Mutations in a minibinder modelled against a YbgC/FadM thioesterase

The binder covers the exposed edge of a β-strand, a neighbouring helical surface and a tryptophan-bearing loop on a YbgC/FadM family acyl-CoA thioesterase from an Actinomycetes bacterium. All structures and outcomes here are model predictions, plausible but untested by experiment.

Target sequence: MPRVLPFTHSLRVRYNECDPQGIVFNANFLLYFDIACTEMWREILGGAGYPDLAGKHGVDVVVAEANVKYLAPVSFDEALDITIESVDLGTTSMTWNLAITREGQRVTEGHVRNVFISPETWKPVEMPAEVREALA

Starting binder, 91 residues: GGFEDDENGKDYSLALPEFIAEPGLSPEERAFKALDYMQEEADKANYQGLQMIQFFLDNYKEPIFKAVRDEEILEKFRKLEEEVKRRIAES

A model of the two together, with the target as the first chain:
């Protein structure tokens, strides 16, 4: 297990994330995943996170795959823990495996697969050594 | 509420084809293939699928606009982005 994992970002559901009945719109769980991944990038790279990936390493990262499984509805004002539980490392890609819990109960789970690409050619490139080392 | 697509569907996925691994393609050709695939998926998506497509478009916008000079491809992106936003708002 990498030193930085498991990694948890906690948030409280806001009104504008919910339908008129106070239930979180399903799409916002993808945004919650993205928030946790963004904070993980800050943890790995320091400083600003994502911008430093391009600036320091000259690579972009894109989403090649995403999956969300909705296990239970979530309501306005509930406190959620978004946890990156593990990562699967390839040569040019990584898959973040995530769960969202409410008071320890899993309410959502899924994964996001990122691929590192050259900004100039849009071909897959090897992930930066700094990233691989942090997640090894 | 928040689960609209079907009574049994609680698992939503999108995976782009291996367009990046295909040899001999320009950045424009790779971007076009990605957008064409996203358009196909949007054409058959329910509102949850449209929100997944929006997530991908948001992720791809900066990389596409940085790598692609072909204005027809950039306009394809904008049209799909506008279509998806409109259809989500109509749901």

Each mutant is made from, and compared with, the template, meaning the best design so far. Mutated residues belong to the binder, and the residues they contact belong to the target.

1. Y12H and L16G alter the binder segment that pairs with the target strand. Tyr12 shares backbone hydrogen bonds with target Val68 and rests on Tyr70, while Leu16 bonds through its backbone to Ala64. Computed binding drops steeply, and no reliable complex emerges. A smaller ring and a flexible glycine may both loosen the pairing.

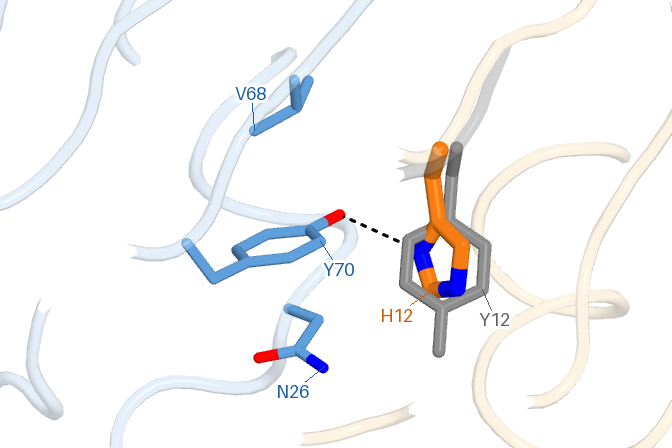
Y12H near target Asn26, Val68 and Tyr70, with the old side chain gray, the new one orange and target residues blue. In every panel, a dashed line is a polar contact in that particular model; only those that persist from model to model count as bonds in the text.

2. Y12K, S13E, M52G and P63Q come together. Tyr12 has the contacts above, Ser13 hydrogen-bonds to target Asn67, Met52 lies on Leu30 and Ala66, and Pro63 touches Val62 and Trp122. The modelled interaction gets much weaker, leaving the binder's placement uncertain. Lost nonpolar surface is a plausible cause, although no single mutation can be blamed.

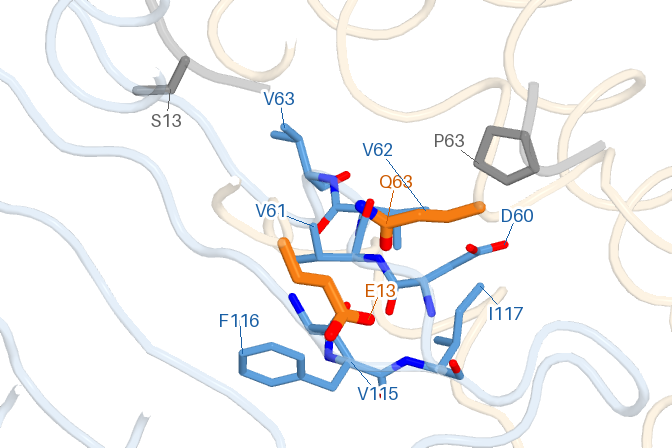
P63Q and S13E on the template's pose, with target Asp60 to Val63 and Val115 to Ile117.

3. I20F replaces a loop residue touching target Pro124, and A67S a helix residue touching Trp122. Computed binding goes up, and this mutant becomes the template. Phe20 reaches Val62 and Trp122 as well as Pro124, and Ser67 hydrogen-bonds to the backbone of Pro119. The broad ring probably fills this nonpolar corner better, but the hydroxyl may also contribute.

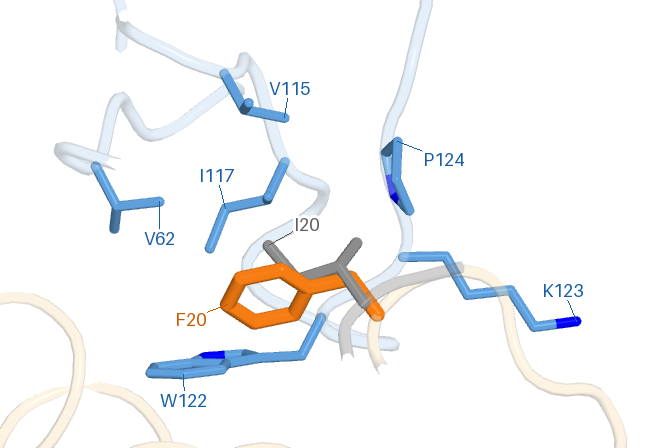
I20F beside target Val62, Ile117, Trp122 and Pro124.

4. P27I, R30K and Q51A are next. Pro27 sits on target Thr121 and Trp122, Arg30 lies against Trp122 and the like-charged Lys123, and Gln51 touches Ala27. The modelled interaction gets stronger, so all three are kept. Ile27 extends to Glu120, Lys30 hydrogen-bonds to the backbone of Thr121 and Trp122, and Ala51 still meets Ala27. A closer fit to the loop, with less repulsion from Lys123, could explain the gain.

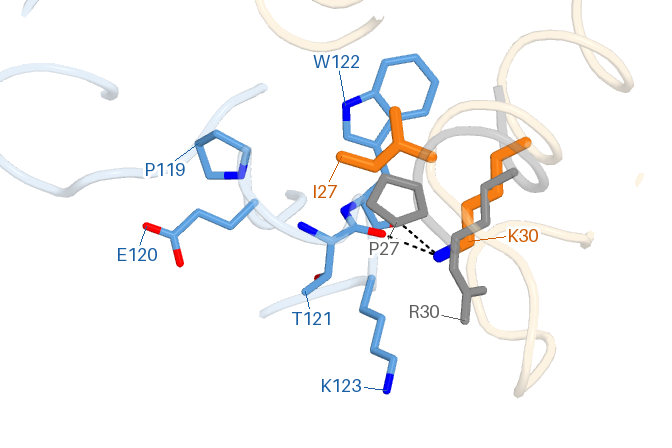
R30K and P27I along the target loop from Pro119 to Lys123.

5. This mutant carries D11E, L14V, Q48K and F55H. Asp11 bonds to target Asn67, Leu14 pairs with the Ala66 backbone, Gln48 touches Tyr70, and Phe55 nestles among Leu30, Val63, Ala66 and Val112. Computed binding goes down sharply. The first three positions keep their partners, whereas His55 retains only Leu30. A polar ring probably suits this hydrophobic patch poorly.

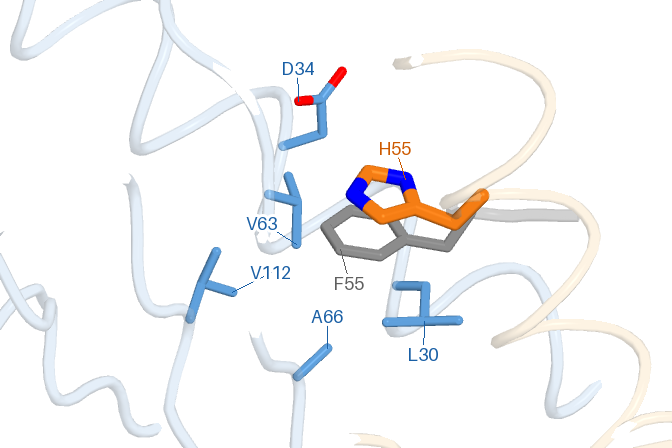
F55H among target Leu30, Asp34, Val63, Ala66 and Val112.

6. In I27V, E62D and I64M, the outgoing Ile27 spans target Glu120 to Trp122, Ile64 leans on Trp122, and Glu62 has no lasting partner. The result is a far weaker modelled interaction with no dependable pose. Both isoleucines face the tryptophan loop, so reshaping them together may spoil the fit.

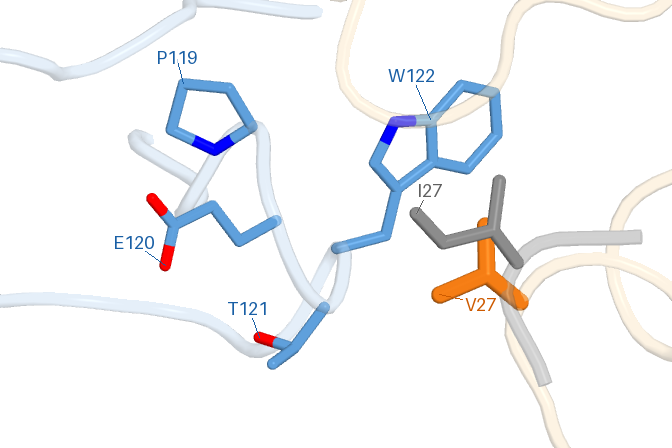
I27V on the template's pose, beside target Pro119 to Trp122.

7. F3S, L16F, F55E and E62Q are combined. Phe3 and Glu62 make no persistent contact, Leu16 pairs with target Ala64, and Phe55 occupies its hydrophobic patch. Computed binding falls a long way. Phe16 preserves the backbone bond, but Glu55 holds only Leu30 and brings a negative charge near Asp34. As with histidine, lost packing at position 55 is the likeliest cause, here compounded by repulsion.

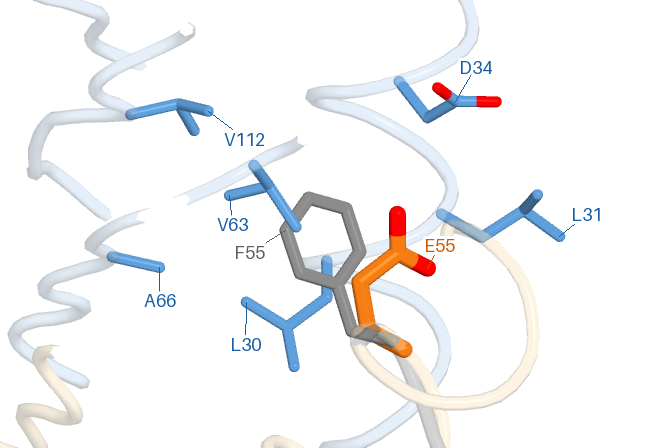
F55E near target Leu30, Asp34, Val63, Ala66 and Val112.

8. A21S, Q48N, N59S and K66R change residues that respectively touch target Pro124, touch Tyr70, touch Val63 and form a salt bridge with Asp60. Up goes computed binding, and all four pass into the template. Asn48 adds a hydrogen bond to Asn26, Ser59 adds one to the Val63 backbone, and Arg66 lies against Asp60 while keeping the bridge. Ser21 only grazes Pro124. Short polar side chains seem well placed here, though their separate contributions are unknown.

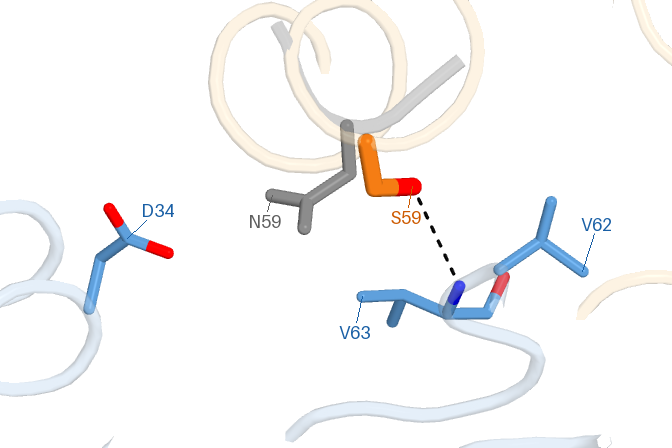
N59S near target Asp34, Val62 and Val63.

9. The mutations are K10V, A15V, F20H and Y47D. Lys10 pairs with the backbone of target Tyr70, Ala15 touches Glu65, Phe20 contacts Val62, Ile117, Trp122 and Pro124, and Tyr47 rests on Phe25. Computed binding is essentially unchanged, so the template stands. Both valines keep the old contacts, and Val10 also packs against Tyr70. His20 loses Val62 but bonds to the Trp122 backbone, while Asp47 leaves Phe25. Gains and losses may cancel.

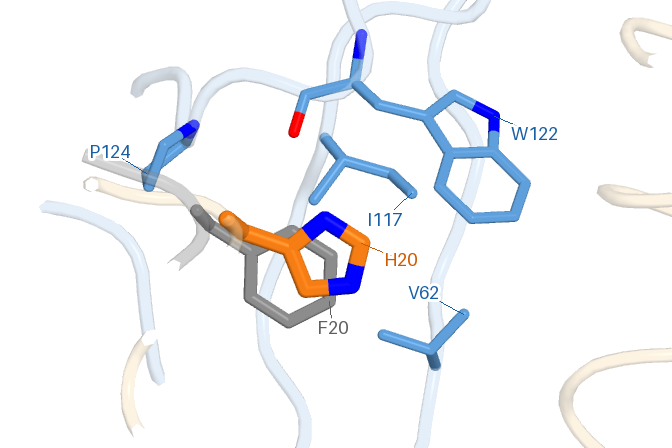
F20H with target Val62, Ile117, Trp122 and Pro124.

10. F20L, A31L, N48H and Y60S follow. Phe20 fills the corner by target Trp122, which Ala31 also touches. Asn48 bonds to Asn26 and touches Tyr70, and Tyr60 covers Val62 and bonds to the Val63 backbone. The modelled interaction weakens greatly, and the pose is unresolved. Removing two rings while possibly crowding Trp122 with Leu31 could account for this.

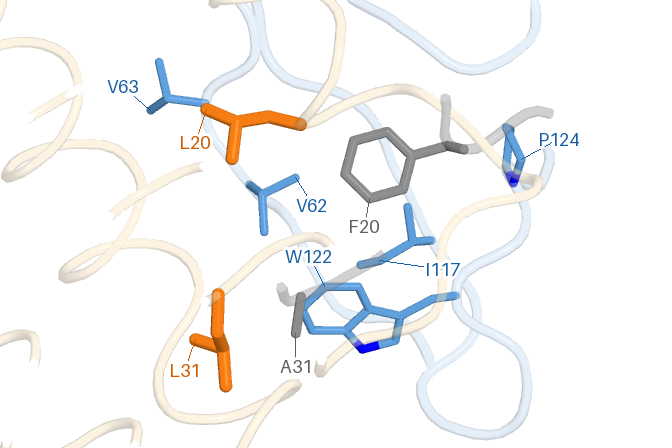
F20L and A31L on the template's pose, near target Val62, Ile117, Trp122 and Pro124.

11. A15V returns, now with F56S. Ala15 touches target Glu65, and Phe56 lies along Val63 to Ala66. Computed binding goes down heavily. Val15 still meets Glu65, but Ser56 has no stable contact, and the binder's Tyr60 loses its hydrogen bond to Val63. Since A15V is tolerated in mutant 9, the missing ring over the target strand is the probable cause.

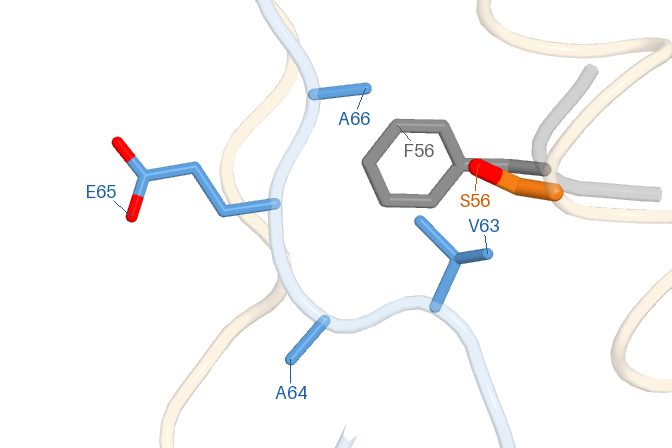
F56S beside target Val63 to Ala66.

12. S13T, A34I and M52L replace a serine bonded to target Asn67, an alanine without a regular partner, and a methionine on Leu30, Ala66 and Asn67. The modelled interaction holds about level, and none is retained. Thr13 keeps the bond and touches Glu65, Ile34 brushes Trp122, and Leu52 contacts Leu30, Ala66 and Val68. Leucine apparently supplies comparable hydrophobic bulk.

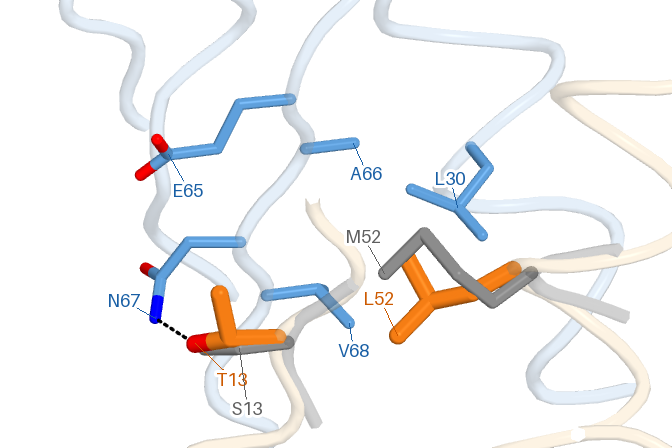
M52L and S13T with target Leu30 and Glu65 to Val68.

13. S13T is paired with D70S. Ser13 bonds to target Asn67, and Asp70 has no sustained contact. Computed binding hardly moves, leaving the template as it is. Thr13 makes the same bond and Ser70 gains no partner, suggesting that either hydroxyl side chain serves at position 13.

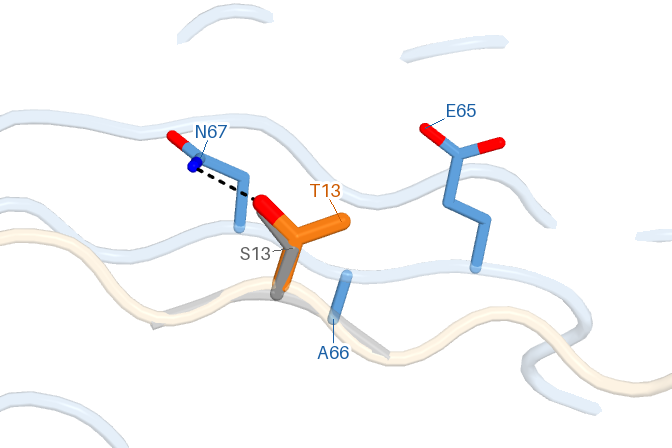
S13T beside target Glu65, Ala66 and Asn67.

14. A34I and F65E alter two helix positions, neither in regular contact with the target. No real change in the modelled interaction follows, and the template stays. Ile34 again just skims target Trp122 and Glu65 of the binder finds no partner, so both seem peripheral.

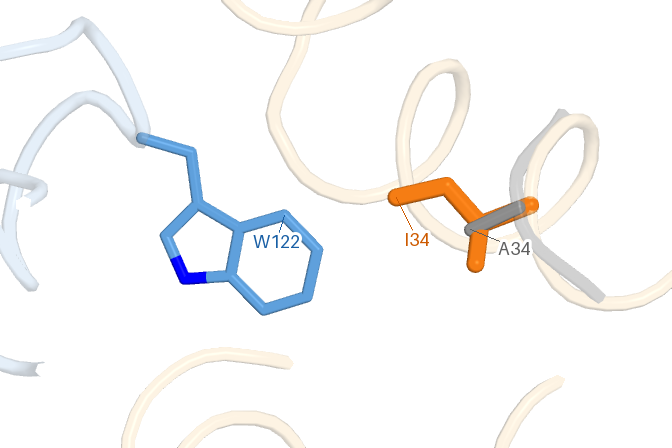
A34I near target Trp122.

15. N48Y and M52Q remove the asparagine that meets target Asn26 and Tyr70 and the methionine on Leu30, Ala66 and Asn67. Computed binding goes down. Tyr48 touches both partners but loses the hydrogen bond, and Gln52 makes only glancing contacts. A polar amide is probably a poorer match here than methionine or leucine, though either mutation could be responsible.

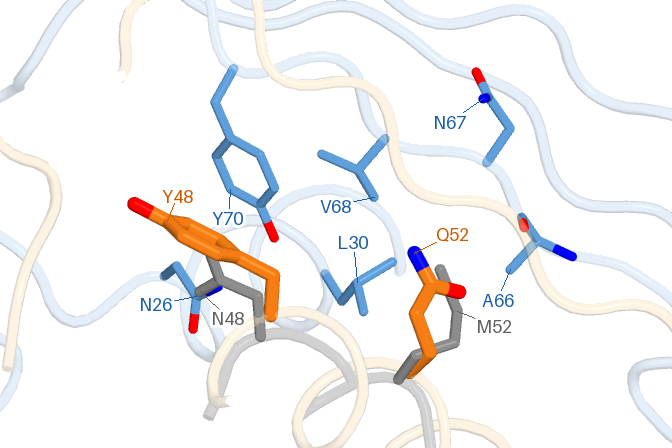
M52Q and N48Y with target Asn26, Leu30, Ala66 to Val68 and Tyr70.

16. K10E and L16I change residues whose backbones pair with target Tyr70 and Ala64. The modelled interaction stays much the same, and the template is kept. Both pairings survive. Main-chain bonding at position 10 may explain why even a charge reversal matters little.

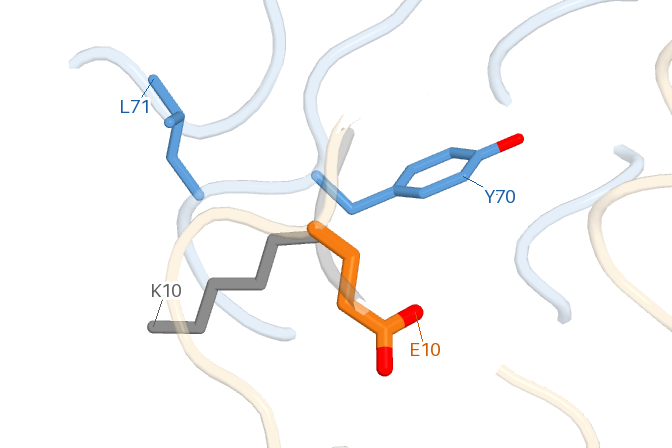
K10E beside target Tyr70 and Leu71.

17. Y60F and I64K affect the tyrosine that covers target Val62 and bonds to the Val63 backbone, and the isoleucine against Trp122. There is a large fall in computed binding, with no trustworthy pose. Phenylalanine lacks the hydrogen-bonding hydroxyl and lysine brings charge to a nonpolar contact, so either may be at fault.

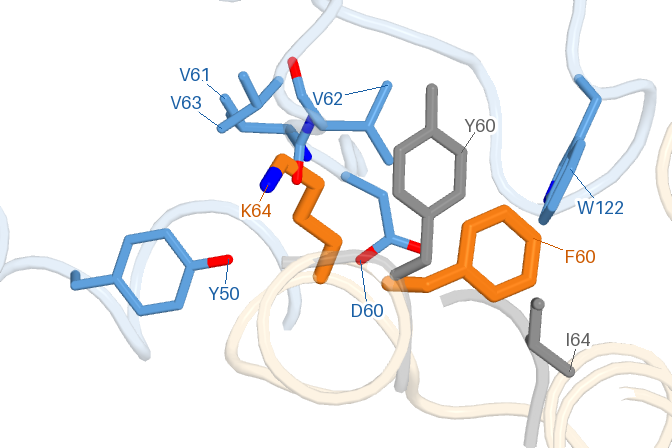
I64K and Y60F on the template's pose, near target Tyr50, Asp60 to Val63 and Trp122.

The best design overall is mutant 8, which carries I20F, A21S, P27I, R30K, Q48N, Q51A, N59S, K66R and A67S. Its computed binding is far stronger than that of the starting binder, and its interface is confidently predicted.

Final sequence: GGFEDDENGKDYSLALPEFFSEPGLSIEEKAFKALDYMQEEADKANYNGLAMIQFFLDSYKEPIFRSVRDEEILEKFRKLEEEVKRRIAES

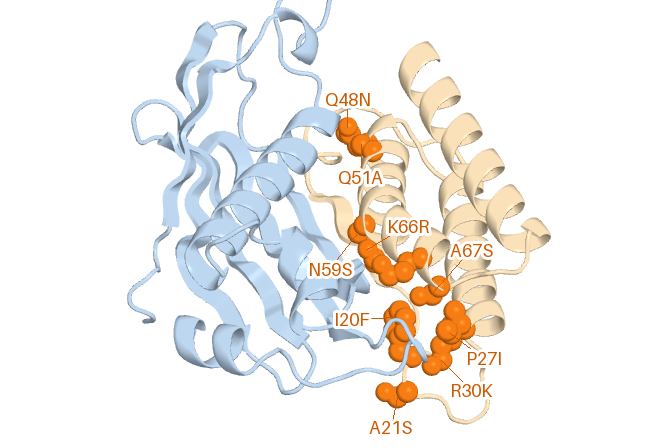
The final complex, with the target pale blue, the binder pale orange and side chains that differ from the start as orange spheres.

The predictions favor a binder strand, around positions 10 to 16, that pairs with target Ala64 to Tyr70, with tyrosine at 12 and a small hydroxyl at 13. Over the target's Leu30 and Val63 to Ala66, they favor phenylalanines at binder positions 55 and 56 and methionine or leucine at 52. Around target Trp122, the preferred set is a ring at 20, isoleucines at 27 and 64, and alanine at 31.

Polar groups appear most useful where they have a definite partner: binder Lys30 and Ser67 with the target loop's backbone, Asn48 with target Asn26, Ser59 and Tyr60 with the Val63 backbone, and Arg66 with Asp60. The predictions argue against glycine in the pairing segment, polar replacements at 52, 55 or 56, negative charge near target Asp34, and loss of the Tyr60 hydroxyl. Because mutations come in groups, these preferences remain inferences.